The target was a bacterial 3-keto-5-aminohexanoate cleavage enzyme: MSKQQRKVIISAAITGGVHTPTMSPYLPKTPDDIIKNSIDAYKAGAAVVHIHARKENGEPTADHKTFEYILSSIKKECDVIIGLTTGGAQGMTVEERLSVIDRFRPEMASANGGSINFCFSRLADTMENPEYDWEKPFITRTYDNIFKNTFKDMEYCITTMNKCGTMPEYEIFDYGQLSNLAYFKKKGVITQPIYLQFVPGIMGGMPISQEGMMFMIDQSKKILGNDIQFCSVGAGRRMFRTETLCALNGGNVRVGLEDGLYIKPNGELAVDNAAQVTKIRRILEDLDFEIADTSDAREMLHLKGIDQVGF

The starting design was a 63-residue minibinder: GPFDGYKDSEDNYYPYEFELNMARALLIRGVEKGNAKQIDAIAELYKDDPVIYELALMARAQL

Backbone model:
């Protein structure tokens, strides 16, 4: 039976470090919420889960014991590919941010494509009686925040991932960051296949638009080679349209409560990550795509395998 | 949800989608908690944003 000629990887970004508990009661808040949502997303069809850690009160954390609990608990239940965040916390050095990679040696991890003003502070003053006292200051301080990823930081990140056998998922916040990767490719620092993740919609980076995505795909191939693979964050209410466009243009897809809180453009909240995975899977299958399982995704992304992680 | 009647406009170039996403979520939670002050603050902050302002008015009407 004829198919669209390739399998599509579904990634689910479980909770992230941007949304706060006040914004949705369904945002995975605790380590146990993150574990359950990861396993349920896998059962729904996600081959990859992208993991940030949070404390019991939902506050983002870089704590290694919290990561260890989450990662080992997921691995105990299924063979889903785990992609670790390397975003850390504001003020951390690149060495501190990458320490989770050195310790846990995941199959995949985020690798940021450059520095960006990373801001979503405008709403802080509108929050009345947030569920937790940490939420308002967390949002407010993004106005004076730079997500620092210099060439030195990037080289450290890439070389650390090469040593650990971790496949970089290169997060691209803006067009110029493709040039940073081209530099490291030509310099021979990038030695693994290139997997890109476009991250539009952050104040300080490229906006979300259909034309913008088409431009970035075209430019990525011209700058980095026709053999690159890619996916895109589909922020907010546009998630499913964004991911459908990405898949139609040869990319993989990413959903998850990290990226958007909704199941419909009308503002209906997604009750969990599995609901978003189920929805994108249905769209893709109705378009005659096949969905990559974990074995397919490991082969497609050249991953070392679940038996070689450090957790 | 509180926005079931909203017809989303075509906006292929709308910047700052994460901000819009958070604003809509705070409006939804404002309705759930009966928090008129939060909804009114969002309406004022975004009074020149046709998407958020309309959603804020719809949210306020639910109280």

The site on the target included a largely nonpolar region around V18, H19, F120, I202 and A235. To one side lay R237, R238, R241 and the loop bearing Y262, and to the other, the stretch from R122 to E131. The binder met this surface with an N-terminal loop and two helices. All structures and binding outcomes were computed, not measured. Each round altered the best design so far, called the parent sequence.

## Round 1: N12Y, Q38K, L45Y

When N12Y, Q38K and L45Y were made, the binder was predicted to bind less well. In the parent, loop residue N12 had grazed target R238. On helix 2, Q38 had hydrogen-bonded to the backbone of target E128, and L45 had rested against target R122 and T126. The variant could not be placed reliably, so the loss could not be traced to any one change.

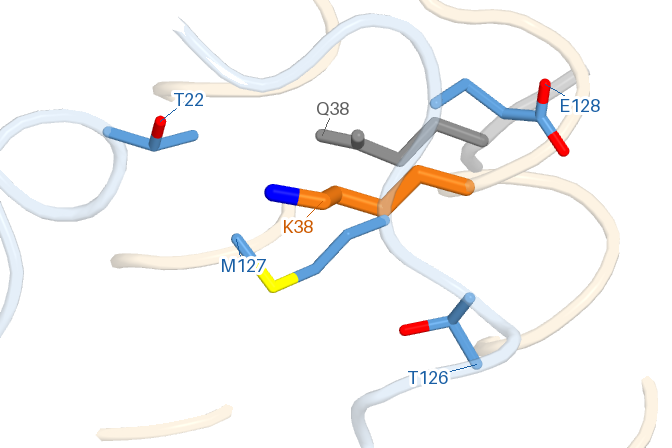
Q38K near target T22, T126, M127 and E128, with the variant laid onto the parent's pose (old side chain gray, new orange, target blue). Here and below, any dashes link polar atoms that lie close in one sampled model; some don't hold up in repeat predictions, and the text doesn't count them.

## Round 2: I42T

The model suggested that I42T left affinity lower than before. I42, on helix 2, had leaned on target T126. Threonine keeps isoleucine's branching but is smaller and carries a hydroxyl group. No dependable pose emerged, but this lone change implied that the position benefited from a nonpolar side chain.

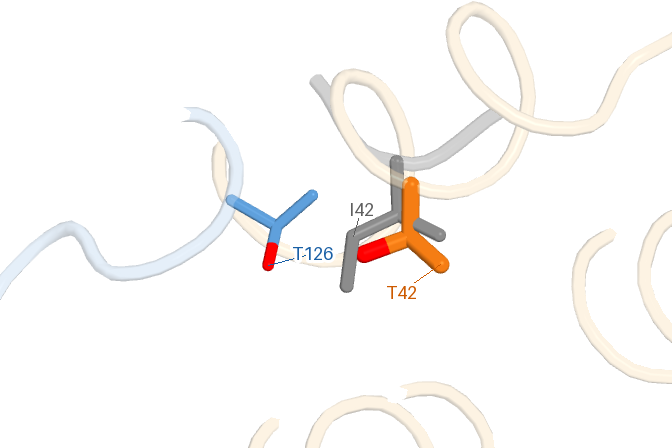
I42T beside target T126.

## Round 3: D8P, N12L, Y13W

D8P, N12L and Y13W, all in the N-terminal loop, had a roughly neutral influence on predicted binding. Proline gave up D8's salt bridge to target R237 but lay against that arginine and target P265. L12 formed a backbone hydrogen bond to target R238, while W13 only brushed the target around I208 and S209, where Y13 had made no lasting contact. Gains and losses may have balanced, and the parent was kept.

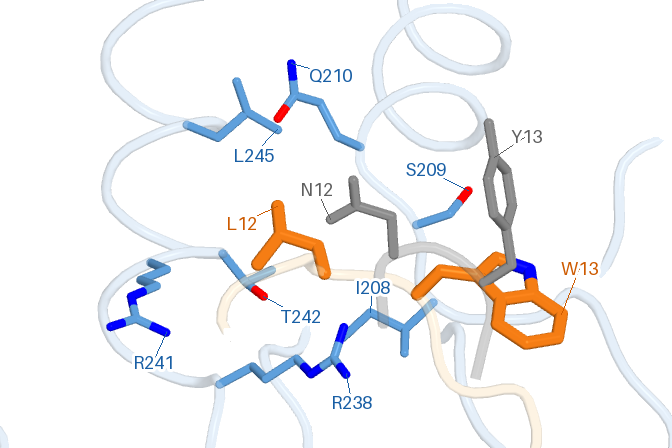
N12L and Y13W near target I208, S209, R238 and R241.

## Round 4: E19H, L20V

With E19H and L20V in helix 1, the binder was expected to bind worse. E19 had formed a salt bridge with target R122 and touched L123, whereas L20 had scarcely reached target R237. Histidine cannot supply glutamate's negative charge, and valine is less comfortable in a helix than leucine. Either could have mattered, and the variant's position on the target was too uncertain to say which.

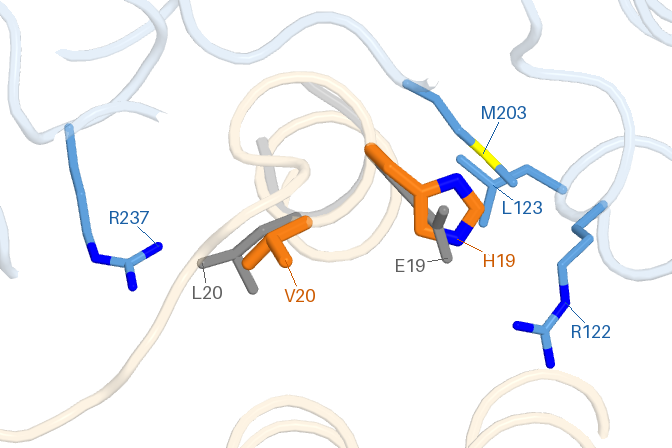
E19H and L20V near target R122, L123, M203 and R237.

## Round 5: R29N

According to the model, R29N raised affinity. R29, on helix 1, had reached across target T22, M23 and P25, hydrogen-bonded to the backbone of P21 and T22, and formed a salt bridge with E131. Asparagine retained only the contact with target T22, including the hydrogen bond. Farther away, binder D8 and N12 gained contacts with target P265 and R237, respectively.

A short polar side chain may have served T22 without the cost of immobilizing a long, flexible one, although the contacts alone did not explain the gain. R29N entered the parent sequence.

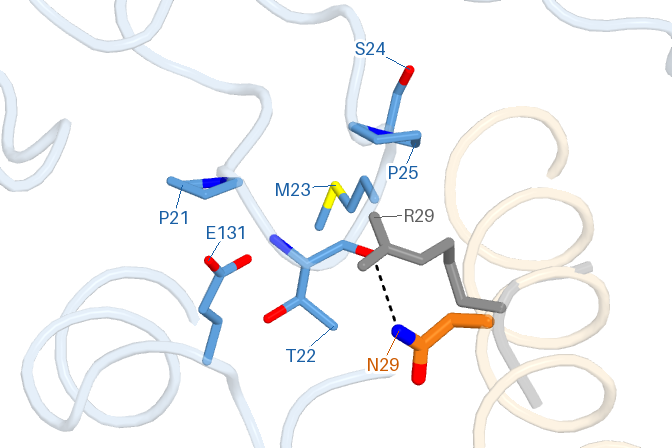
R29N near target P21, T22, M23, P25 and E131.

## Round 6: D8Q, I42N, Y46N

Together, D8Q, I42N and Y46N disfavored binding in the prediction. Loop residue D8 had paired with target R237 and R241, but neutral glutamine found no stable partner. On helix 2, N42 hardly met target T126, and N46 replaced tyrosine's packing against target R122 and L123 with a hydrogen bond to R122. Shedding nonpolar surface on this helix was a plausible cause, in line with round 2, though the loop also lost salt bridges. The changes were dropped.

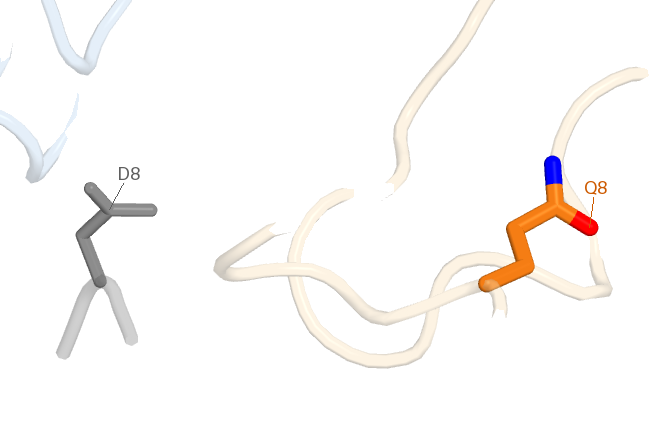
D8Q, with the old binder laid onto the new pose and no target residue near enough to draw.

## Round 7: E17Q, K37Q, L45Y

Once E17Q, K37Q and L45Y were introduced, the binder was predicted to hold the target less tightly. E17, on helix 1, had made a salt bridge with target R237 and a backbone-to-backbone hydrogen bond with G201, and had touched I208 and A235. Glutamine kept only the I208 contact, suggesting that the charge had helped seat this part of the helix. On helix 2, Q37 added a hydrogen bond to target E128, while Y45 exchanged leucine's contact with target R122 for D125 and T126. The effects could not be separated, and the parent stood.

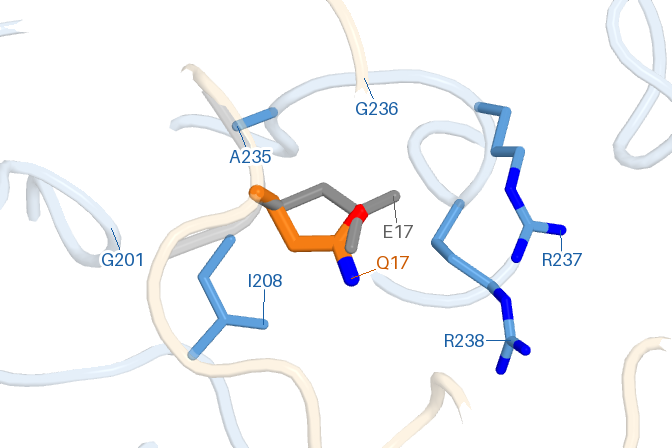
E17Q near target G201, I208, A235, R237 and R238.

## Round 8: G1S, A25G

The model indicated that G1S and A25G left affinity higher than before. At the N-terminus, serine lightly touched target N266 to E268, where glycine had made no regular contact. In helix 1, G25 lost alanine's contact with target M23 but kept its backbone hydrogen bond to Y262. Nearby, binder N21 gained a hydrogen bond to the backbone of target D259. Removing the methyl group may have let the helix settle closer, despite glycine's usual cost to helix stability, but neither change was tested alone. Both were carried forward.

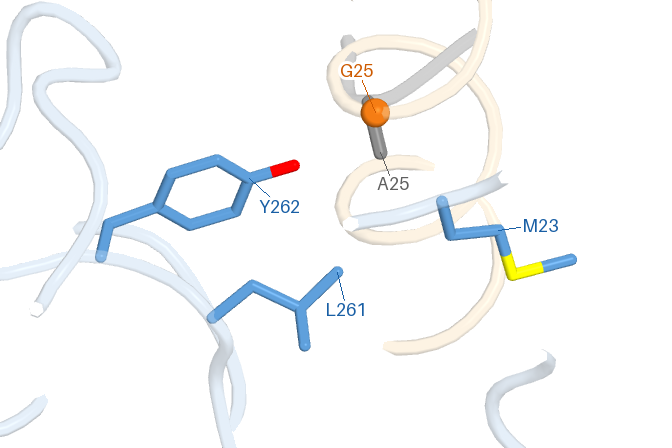
A25G near target M23, L261 and Y262.

## Round 9: Y6F, D8F, A23T

Y6F, D8F and A23T strongly disfavored predicted binding. In the loop, F6 skimmed target R237, where Y6 had been largely free. F8 replaced aspartate's salt bridges to target R237, R238 and R241 with packing against the same residues. On helix 1, T23 touched target L123 as alanine had, although binder L45 lost its contact with L123. The lost charge or a poorer fit of branched threonine in the helix could have contributed, but the contacts singled out neither. The parent was retained.

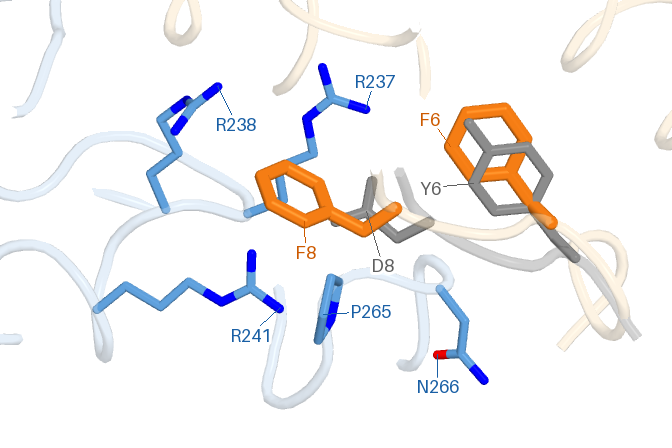
D8F and Y6F near target R237, R238, R241, P265 and N266.

## Round 10: F18K

When F18K was made, the binder was expected to bind far worse. F18, on helix 1, had nestled among target H19, F120, I202, V233, A235 and D259, with its backbone hydrogen-bonded to that of G201. The variant yielded no trustworthy pose. Lysine probably could neither fill this mostly nonpolar pocket nor pay the cost of burying its charge, even with D259 nearby.

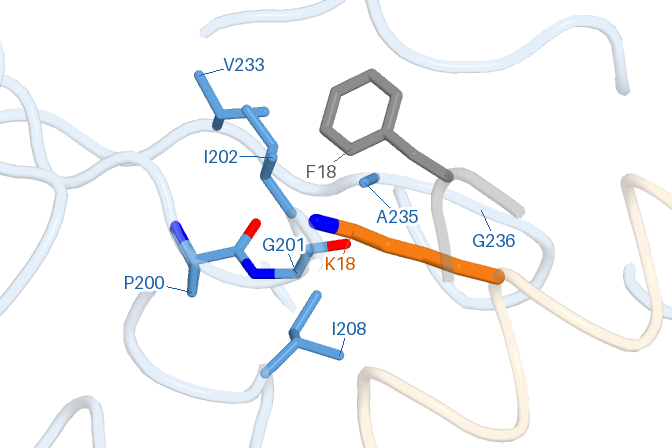
F18K near target G201, I202, V233 and A235, with the variant laid onto the parent's pose.

## Round 11: D8F, R24M, L45V

The model suggested that D8F, R24M and L45V increased affinity. F8 again traded salt bridges for packing against target R237, R238 and R241, whose flat, charged ends can stack with an aromatic ring. Phenylalanine here was therefore not enough in itself to produce the loss in round 9.

On helix 1, M24 kept arginine's contact with target Y262 but lost its hydrogen bond to the P265 backbone. It also removed a positive charge that had sat close to target R237 in the starting design, perhaps easing repulsion. On helix 2, V45 left target L123, reached D125 and T126, and added a backbone hydrogen bond to R122. The credit could not be divided, and all three changes joined the parent sequence.

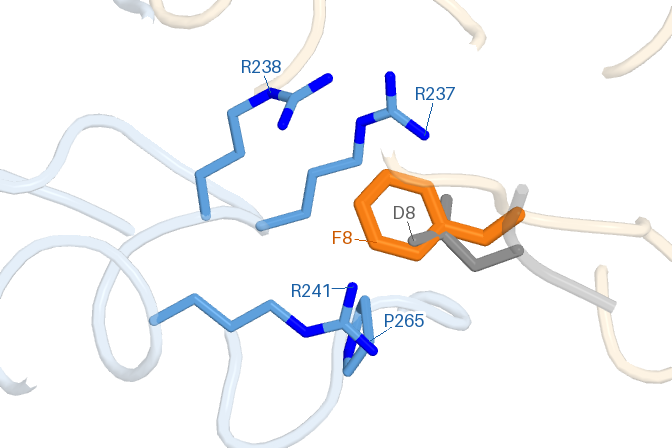
D8F beside target R237, R238, R241 and P265.

## Round 12: M22L, I42H

M22L and I42H worked against binding in the model. On helix 1, leucine touched the same target residues as methionine: H19, M23, F120 and L123. On helix 2, histidine stayed against target T126 and added a hydrogen bond. These contacts did not explain the decline, but binder F18 and N21 lost contact with target D259 and L261, respectively, hinting at a subtly poorer fit. A polar residue at position 42 had again accompanied a loss, and neither change was kept.

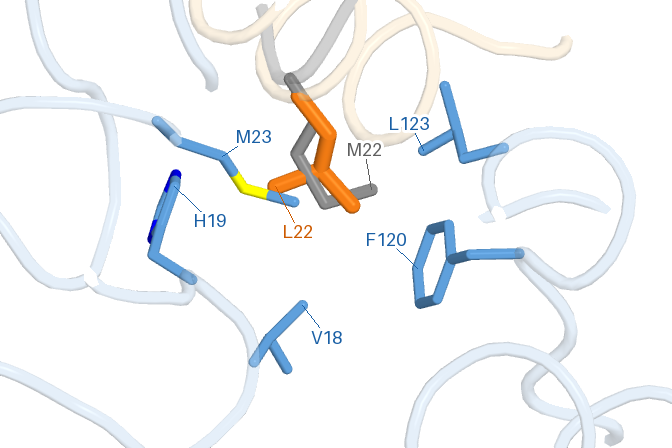
M22L among target V18, H19, M23, F120 and L123.

## Round 13: L26M, K33A, K37R

With L26M, K33A and K37R, the binder was predicted to bind much more weakly. On helix 1, M26 kept leucine's contacts with target M23 and M127 but exchanged T22 and L123 for T126. A33 abolished the salt bridge to target E131. On helix 2, R37 remained positive yet only glanced against target E128, with which lysine had formed a salt bridge. Losing the grip on these glutamates while rearranging the adjacent packing probably added up, and the parent stayed in place.

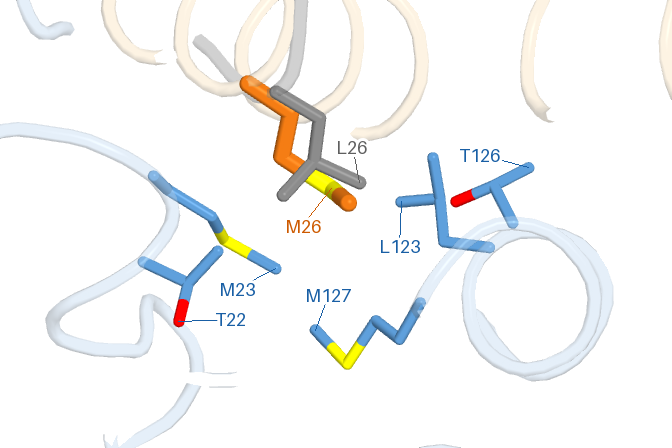
L26M near target T22, M23, L123, T126 and M127.

## Round 14: S1G, F8D, I42V

The model suggested that S1G, F8D and I42V left affinity about where it was. At the N-terminus, G1 lost serine's hydrogen bond to the backbone of target N266, while binder F3 gained one. D8 restored the salt bridges to target R237, R238 and R241, and on helix 2, V42 preserved the contact with target T126. Unless opposing effects cancelled, S1 and F8 had contributed little to the earlier gains. Valine, nearly threonine's shape but without its hydroxyl, also supported the inference from round 2. The parent was kept.

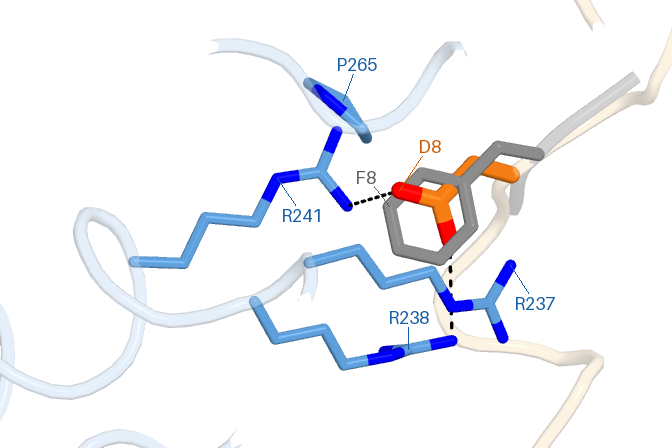
F8D beside target R237, R238, R241 and P265.

## What the predictions favored

The best design was the parent sequence from round 11: SPFDGYKFSEDNYYPYEFELNMAMGLLINGVEKGNAKQIDAIAEVYKDDPVIYELALMARAQL

It carried G1S, D8F, R24M, A25G, R29N and L45V, had a confidently modelled interface, and was predicted to bind far better than the starting design.

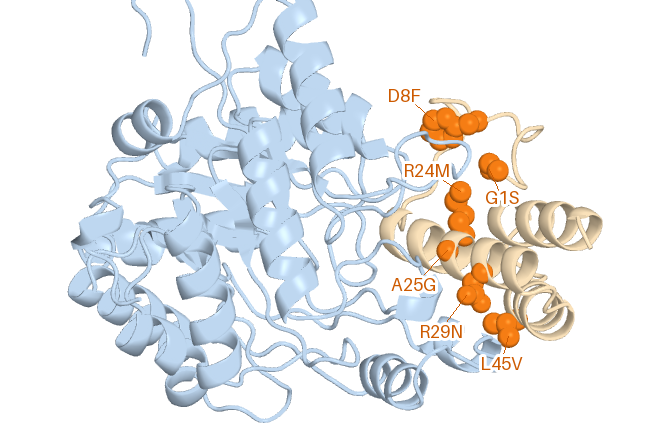
The final complex, with the target pale blue, the binder pale orange and side chains that differ from the start shown as orange spheres.

The predictions favored a nonpolar core on binder helix 1, with F18 in the pocket by target F120, I202 and A235, and M22 and L26 against target M23 and L123. Binder N21 supplied hydrogen bonds alongside, and a short polar N29 suited target T22 better than arginine. Uncharged M24 and tiny G25 were favored beside target Y262, though only in combination with other changes.

Around this core, the better designs kept binder E17 opposite target R237, and binder K33 and K37 opposite target E131 and E128. On helix 2, isoleucine or valine at position 42 and a compact nonpolar residue at 45 suited the surface around target T126. Binder position 8 was more permissive, accepting aspartate, phenylalanine or proline.

The clearest things to avoid were lysine at binder position 18 and polar side chains at 42. On evidence from combined changes only, the predictions also argued against tyrosine at 45 and against removing the charges at 17, 19 and 33.